Q: An aspartate sits just before the final glycine of this target, a YlxR domain-containing protein from Nitratifractor. The binder is an antibody Fv.

Target: MPVKKYPIRMCIACRNREPQHTLIRIQFESGQVMPYRGFGRSSYICRSCSQDSKRIKQLSKRFRIQEDVLVKLLKECTTDG

Starting design: VH: DVQLKQSGPGLVQPSQSLSITCTVSGFSLTDSSVHWVRQSPGKGLEWLGVIFSTGLKFYNAAFISRLTISKDNSKSQVFFKMNSLQANDTGIYYCGRVDLEVKRSYWGQGTSVTVSS VL: DIQMTQTTSSLSASLGDRVTISCRASQDIYYYLNWYQQKPDGTVKLLIYYASELASGVPSRFSGSGSGTDYSLTISNLEQEDIATYFCQQTDGYPRTFGGGTKLEIK

Backbone model:
């Protein structure tokens, strides 16, 4: 079997697969979306979906979070290493 | 032109509190996080905590009982307060962030803290 | 907490040399690893993020590699300005944790 250099993860919005480091890493704790804490289950959103207003509207309903709060969270996770 | 500028006292007596203000420019605290790190001869670099754009905070468990991080978005200021300082808290305290969009780290100039015995 | 270990605390090398600095994590960190350069004046600069991605403005003689628990920073063609202390940092989880640093000197 070939060994890939980087893990590949799926965007939970568009289902496209990308290298893990190109994706925004988030976590759900008690039904609330937040930055990944470092343990437990993580989810991934690609940067293009985080910038797409239609995807943001869909995700905000799914996550039960206001759109403007979600956009700020995702931007922060993109810029915070 | 991202900058983080730190202010606060350099000499602290034992059991006293340390307060540092990190004033930021070139980015907004409403969509960015700020981390706190210290460097000491005995323990090297230690991450202390982060405050996120929403006000959510993660603290290093070793410091959570005596550390408070807060901010004022309108003044572009992040506040660091640590109580009950002892000699082994001597070191240089930094605010900073990594921005992976521009692929750079930004660090304050550091606040040198000496806890006299 | 994820412990990061740099077993070599200091290195001495000649101009033009190739040096490798090692960093080991206490568990898999899935390439979530940064390398920083701290100059003698105390200023800190990001060199590498996500184990092997070059930060902005960093010369190509710097490279990062590794996977799992074992990671390395390589400096090719050592130059005088590379006198610094080099730290690894895991970014897989909180708290963020750093290696103890490797001080590089030019002999």
């Amino acid at each position: 079997m070939p060994v890939k250099k980087y893990p590949i993860r799926m965007c939970i919005a568009c289902r496209n697969r990308e290298p893990q480091h190109t994706l925004i890493r988030i976590q759900f704790e008690s039904g609330q979306v937040m930055p990944y804490r470092g343990f437990g289950r993580s989810s991934y959103i690609c940067r293009s979906c985080s910038q797409d207003s239609k995807r943001i509207k869909q995700l905000s309903k799914r996550f039960r979070i206001q759109e403007d709060v979600l956009v700020k969270l995702l931007k922060e996770c993109t810029t915070d290493g | 032109d991202v900058q983080l500028k730190q202010s606060g006292p350099g000499l602290v007596q034992p059991s006293q509190s340390l307060s540092i203000t990190c004033t930021v420019s070139g980015f907004s605290l409403t969509d960015s996080s700020v981390h706190w790190v210290r460097q000491s001869p005995g323990k090297g670099l230690e991450w202390l905590g982060v405050i996120f754009s929403t006000g959510l905070k993660f603290y290093n468990a070793a410091f959570i009982s005596r550390l408070t991080i807060s901010k004022d978005n309108s003044k572009s200021q992040v506040f660091f307060k640590m109580n009950s300082l002892q000699a082994n808290d001597t070191g240089i305290y930094y605010c900073g962030r990594v921005d992976l969009e521009v692929k750079r780290s930004y660090w304050g100039q550091g606040t040198s803290v000496t806890v006299s015995s | 907490d994820i412990q990061m270990t740099q077993t070599t605390s200091s290195l001495s090398a000649s101009l033009g040399d190739r040096v490798t600095i090692s960093c080991r994590a206490s568990q898999d960190i899935y390439y979530y690893l940064n390398w920083y350069q701290q100059k003698p004046d105390g200023t800190v600069k990001l060199l590498i993020y996500y184990a092997s991605e070059l930060a902005s403005g960093v010369p190509s003689r710097f490279s990062g590699s590794g996977s799992g628990t074992d990671y390395s920073l390589t400096i090719s063609n050592l130059e005088q300005e590379d006198i610094a202390t080099y730290f690894c940092q895991q970014t897989d989880g909180y708290p963020r944790t750093f290696g103890g640093g490797t001080k590089l000197e030019i002999k």

How should I read the results?

A: Nothing here has been made or assayed; all structures and binding effects are predicted. H: and L: mark the binder's heavy and light chains, each numbered sequentially. Unprefixed residues, like that aspartate, Asp80, are the target's.

Q: H:Leu100 pairs backbones with Thr79 and touches Gly81. L:Tyr31 lies along Lys5, Tyr6 and Pro7, hydrogen-bonding to Lys5's backbone. Could H:L100H/L:Y31V tighten the hold?

A: No, the predicted hold stays similar, so the start remains the best design so far. The histidine pairs with Thr78 instead, and the valine meets Tyr6 and His21. These contacts may offset lost ones, including hydrogen bonds to Gln20.

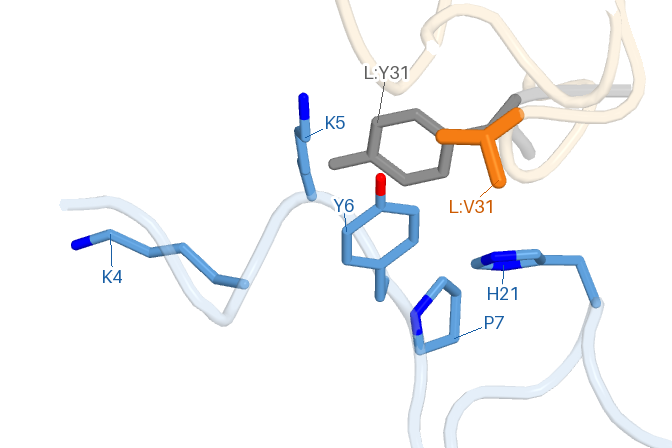
L:Y31V near Lys5, Tyr6, Pro7 and His21, with the old side chain gray, the new orange and target residues blue. Dashes in these pictures mark polar contacts in a single prediction; a bond that most other predictions lack is treated as absent in the text.

Q: H:Ser33 touches Glu76 and bonds to Asp80, H:Phe52 rests on Pro35 and Glu76, and L:Tyr32 engages Gln20 and Arg25. Would H:S33N/H:F52M/L:Y32S compromise the hold?

A: Yes, the model expects so. The asparagine keeps the Asp80 bond, but methionine leaves Glu76 and serine loses contact. Removing both rings plausibly costs packing.

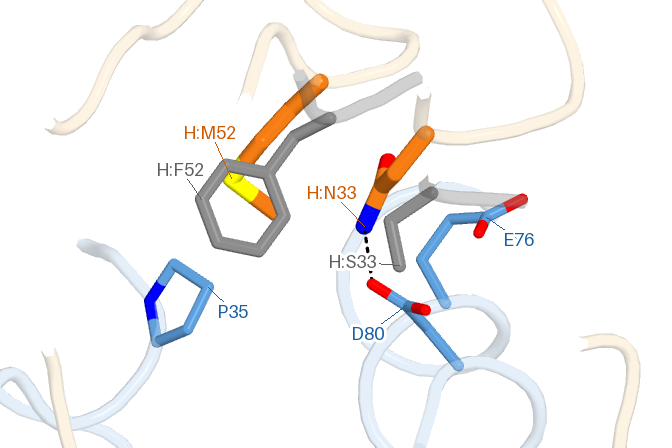
H:S33N/H:F52M beside Pro35, Glu76 and Asp80.

Q: H:Val98 sits against Gly81, which L:Arg96 grazes. Does H:F52N/H:V98Q/L:R96M retain, exceed or fall short of the starting design's binding?

A: It is predicted to fall far short, with no reliable binding arrangement. Polar replacements for hydrophobic residues may hurt, as may losing a positive charge near the acidic tail.

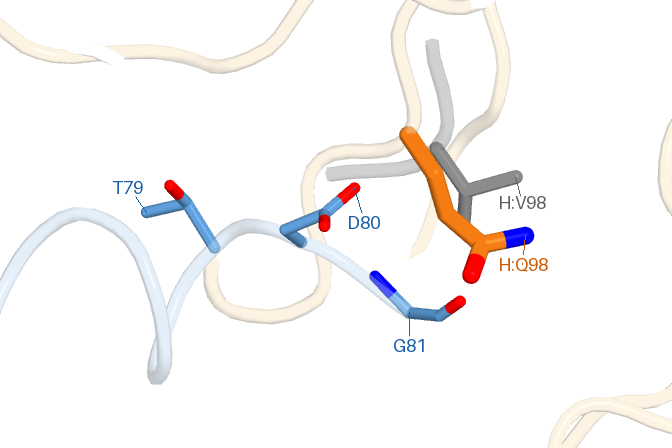
H:V98Q overlaid on the earlier pose, near Thr79, Asp80 and Gly81.

Q: H:Ser32 only brushes Glu76. Could H:S32T/H:V98I/L:Y31V, which also alters the Gly81 and Lys5–Pro7 contacts, grip more tightly?

A: No, the computed grip is similar. The conservative heavy-chain edits preserve their contacts, while the valine keeps only Tyr6. L:Tyr31's ring appears dispensable.

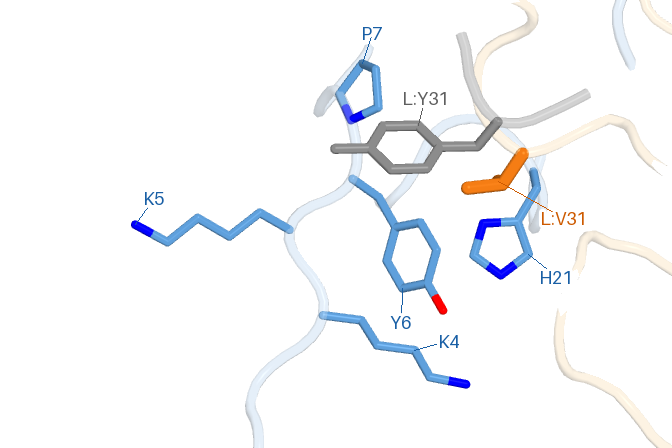
L:Y31V in this mutant, beside Lys5, Tyr6 and Pro7.

Q: L:Tyr50 lies against Tyr6 and His21 and bonds to Gln20. Would L:Y50L/L:R96S weaken the hold?

A: Yes, a weaker hold is predicted. Leucine, lacking ring and hydroxyl, hardly reaches His21, and serine misses the target. Either loss could be responsible.

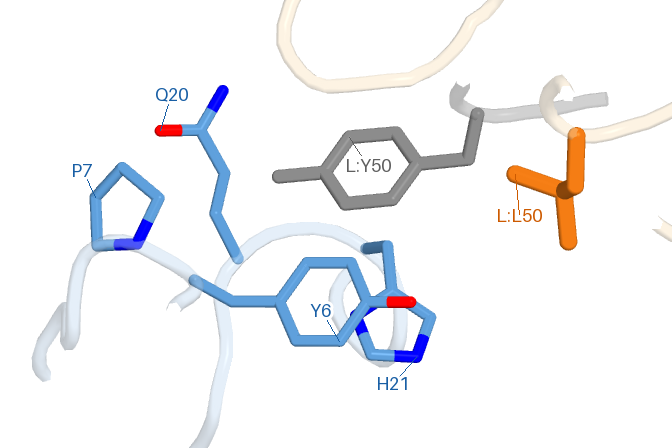
L:Y50L near Tyr6, Gln20 and His21.

Q: How does H:L100I, at the contact with Thr79 and Gly81, compare with the best design so far?

A: It retains the predicted binding and the same contacts. The Thr79 bond uses backbone atoms, which probably explains the tolerance.

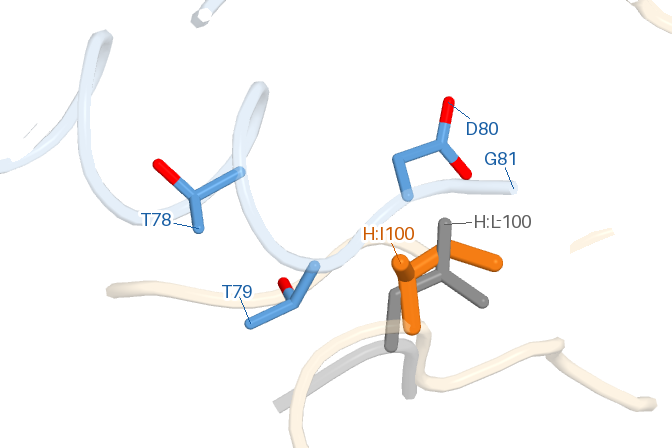
H:L100I beside Thr79, Asp80 and Gly81.

Q: H:Ser53 bonds to Glu76 through both backbone and side chain. Could H:S53I/L:R96Q strengthen the hold?

A: No, the modelled hold loosens. Isoleucine touches Lys72 and Glu76 but keeps only the backbone bond, and glutamine makes no lasting contact. The missing hydroxyl or missing charge may matter.

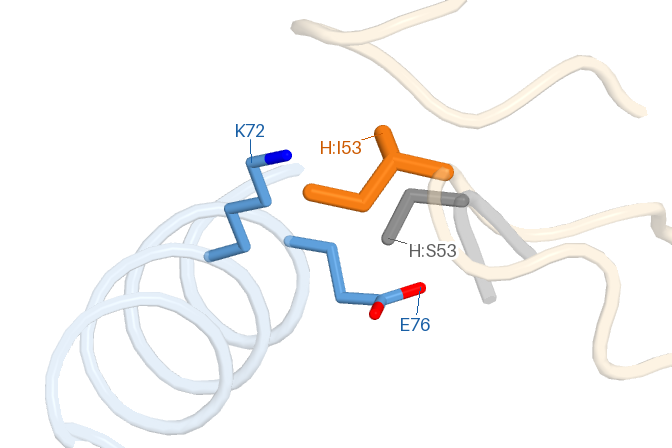
H:S53I beside Lys72 and Glu76.

Q: H:Asp99 touches Thr79, while L:Tyr94 pairs backbones with Arg37, lies against it and bonds to Asp80. Would H:V98T/H:D99G/L:Y94D compromise binding?

A: Yes, severely in the prediction, which yields no dependable pose. The new aspartate might repel Asp80, and glycine might loosen the heavy-chain loop.

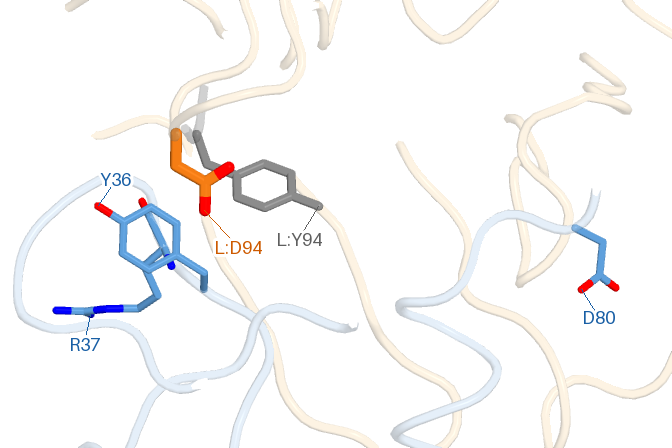
L:Y94D near Tyr36, Arg37 and Asp80.

Q: L:Glu53 hydrogen-bonds to Tyr6, beside L:Tyr31's contacts. Does L:Y31W/L:E53K match, beat or trail the best design so far?

A: Its computed binding trails. Tryptophan covers Tyr6 and Pro7 without bonding to Lys5, lysine merely skims His21, and hydrogen bonds to Tyr6 and Gln20 disappear. Positive charge may suit this lysine-rich stretch poorly.

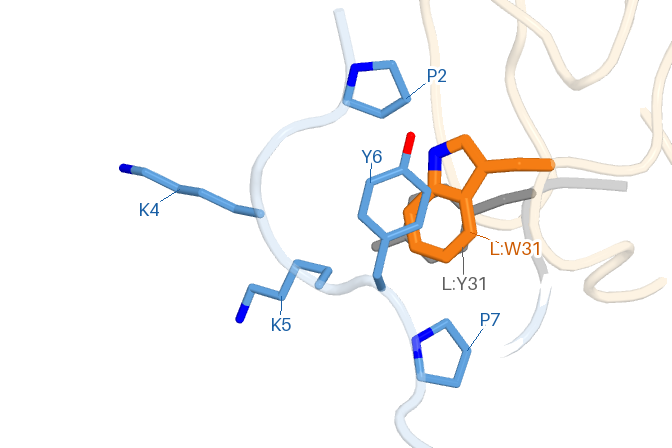
L:Y31W near Lys5, Tyr6 and Pro7.

Q: Could H:S33H, replacing the serine that meets Glu76 and Asp80, give a tighter hold?

A: No, about the same is predicted. Histidine rests on Glu76, Thr79 and Asp80, perhaps making up for the lost hydrogen bond.

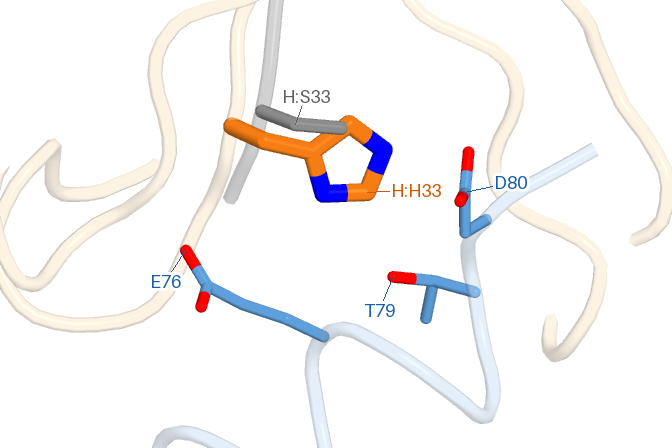
H:S33H beside Glu76, Thr79 and Asp80.

Q: Would H:S32R/H:S53K/L:Y32Q, changing two serines at Glu76 and the tyrosine at Gln20 and Arg25, undermine the hold?

A: Yes, predicted binding drops sharply, and no convincing pose emerges. Long, positive side chains may crowd the helix bearing Lys72 and Lys75, though the lost tyrosine could also contribute.

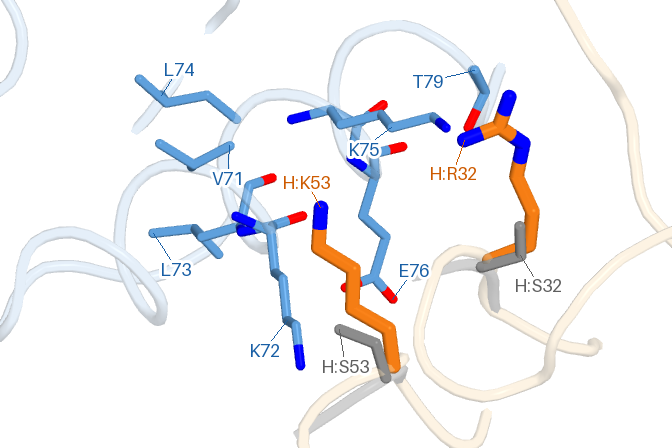
H:S53K/H:S32R overlaid on the earlier pose, near Lys72, Lys75 and Glu76.

Q: Where does L:Y31R alone, at the Lys5–Pro7 contact, stand against the best design so far?

A: Far short in predicted binding, without a trustworthy pose. Since mutants with valine here hold up, repulsion from Lys4 and Lys5 seems likelier than the missing ring.

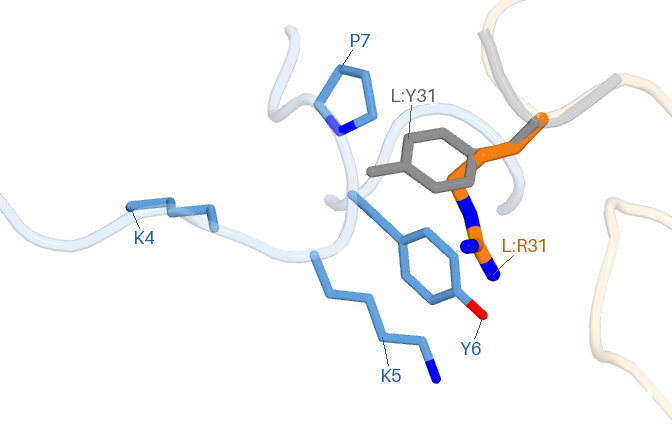
L:Y31R overlaid on the earlier pose, near Lys4, Lys5, Tyr6 and Pro7.

Q: Could L:E53F, replacing the glutamate bonded to Tyr6, tighten the hold?

A: Yes, the predicted hold is tighter, making this the best design so far. Phenylalanine settles against Tyr6 and His21, and packing among rings probably outweighs an exposed hydrogen bond.

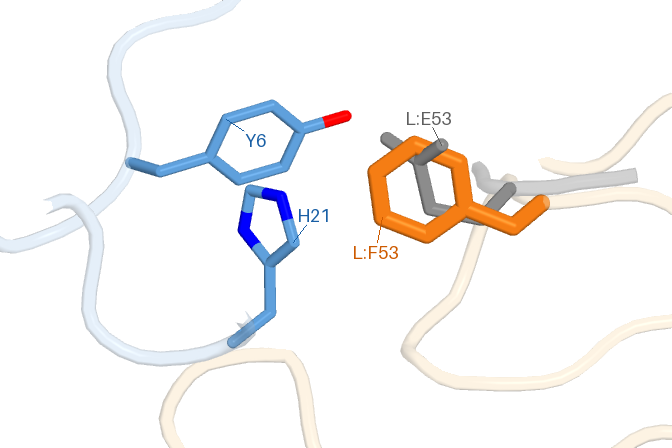
L:E53F beside Tyr6 and His21.

Q: H:Phe52 touches Pro35 and Glu76, and L:Asp92 has a salt bridge and a backbone bond to Arg25. Would adding H:F52W/L:D92N compromise the hold?

A: Unlikely; it is predicted to tighten, and both edits carry forward. Tryptophan additionally reaches Cys77 and Asp80, asparagine hydrogen-bonds to Arg25, and H:Val98 now pairs backbones with Gly81. The larger ring may seat the tail better, but neither edit is isolated.

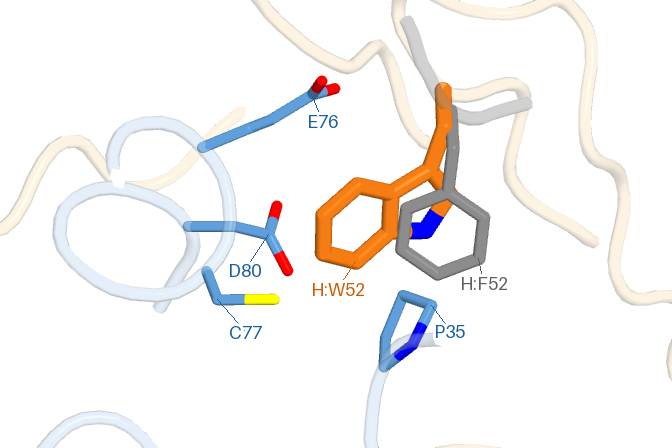
H:F52W against Pro35, Glu76, Cys77 and Asp80.

Q: L:Tyr30's backbone bonds to Gln20, L:Ala51 has no stable contact, and L:Ser52 bonds to Tyr6. Does L:Y30D/L:A51H/L:S52D retain, exceed or fall short of the best design so far?

A: It exceeds it in predicted binding, and all three edits stay. L:Asp30 forms a salt bridge with Arg9, L:Asp52 forms one with Lys4, and both keep the earlier hydrogen bonds. L:His51 meets Tyr6, while L:Tyr31 leaves Lys5 and Tyr6. Complementing this basic surface probably helps, though the credit cannot be divided.

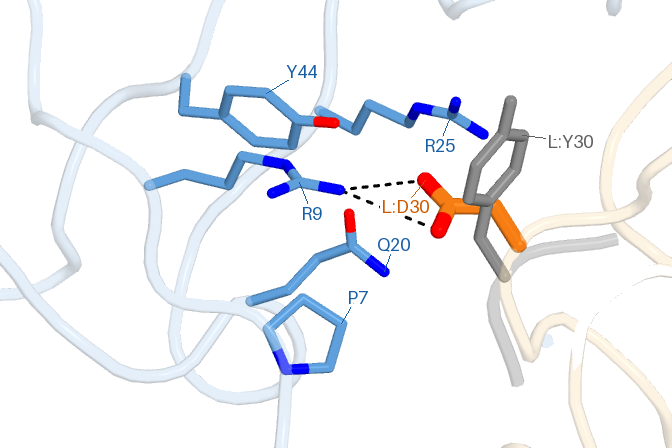
L:Y30D near Arg9, Gln20 and Arg25.

Q: L:Phe53 rests on Tyr6 and His21. Could L:F53E now give a tighter hold?

A: No, the computed hold is looser. Glutamate regains its Tyr6 bond, but the ring packing goes and L:Asp52 no longer packs against Tyr6. This again suggests a preference for the ring.

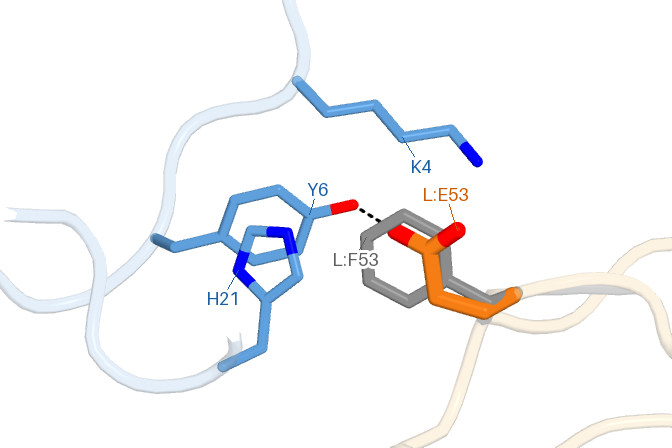
L:F53E near Lys4, Tyr6 and His21.

Q: Which design is best overall?

A: The one combining H:F52W with L:Y30D/L:A51H/L:S52D/L:E53F/L:D92N. It is predicted to bind far better than the start, with a confidently modelled interface.

Final design: VH: DVQLKQSGPGLVQPSQSLSITCTVSGFSLTDSSVHWVRQSPGKGLEWLGVIWSTGLKFYNAAFISRLTISKDNSKSQVFFKMNSLQANDTGIYYCGRVDLEVKRSYWGQGTSVTVSS VL: DIQMTQTTSSLSASLGDRVTISCRASQDIDYYLNWYQQKPDGTVKLLIYYHDFLASGVPSRFSGSGSGTDYSLTISNLEQEDIATYFCQQTNGYPRTFGGGTKLEIK

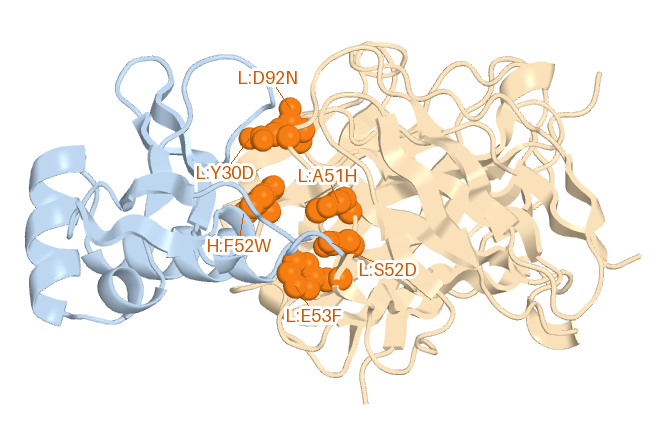
The final complex, with target pale blue, binder pale orange and side chains changed from the start as orange spheres.

Q: What does this target want from a binder?

A: Around the C-terminal helix and tail, the predictions favor a large aromatic at H:52, a small hydrogen-bonding residue at H:53 for Glu76, and hydrophobic residues at H:98 and H:100 whose backbones pair with Gly81 and Thr79. H:Ser33, H:His35 and L:Arg96 hold Asp80, and L:Tyr94 pairs backbones with Arg37.

At the other patch, they favor rings at L:32, L:50 and L:53 against Gln20, Arg25, His21 and Tyr6, with acids at L:30 and L:52 facing Arg9 and Lys4. The best-isolated preferences are for phenylalanine over glutamate at L:53 and against arginine at L:31. Less certainly, because those edits come in groups, the predictions argue against stripping interface rings, replacing L:Arg96, putting an acid near Asp80 or adding bulky positive residues beside the target's lysines.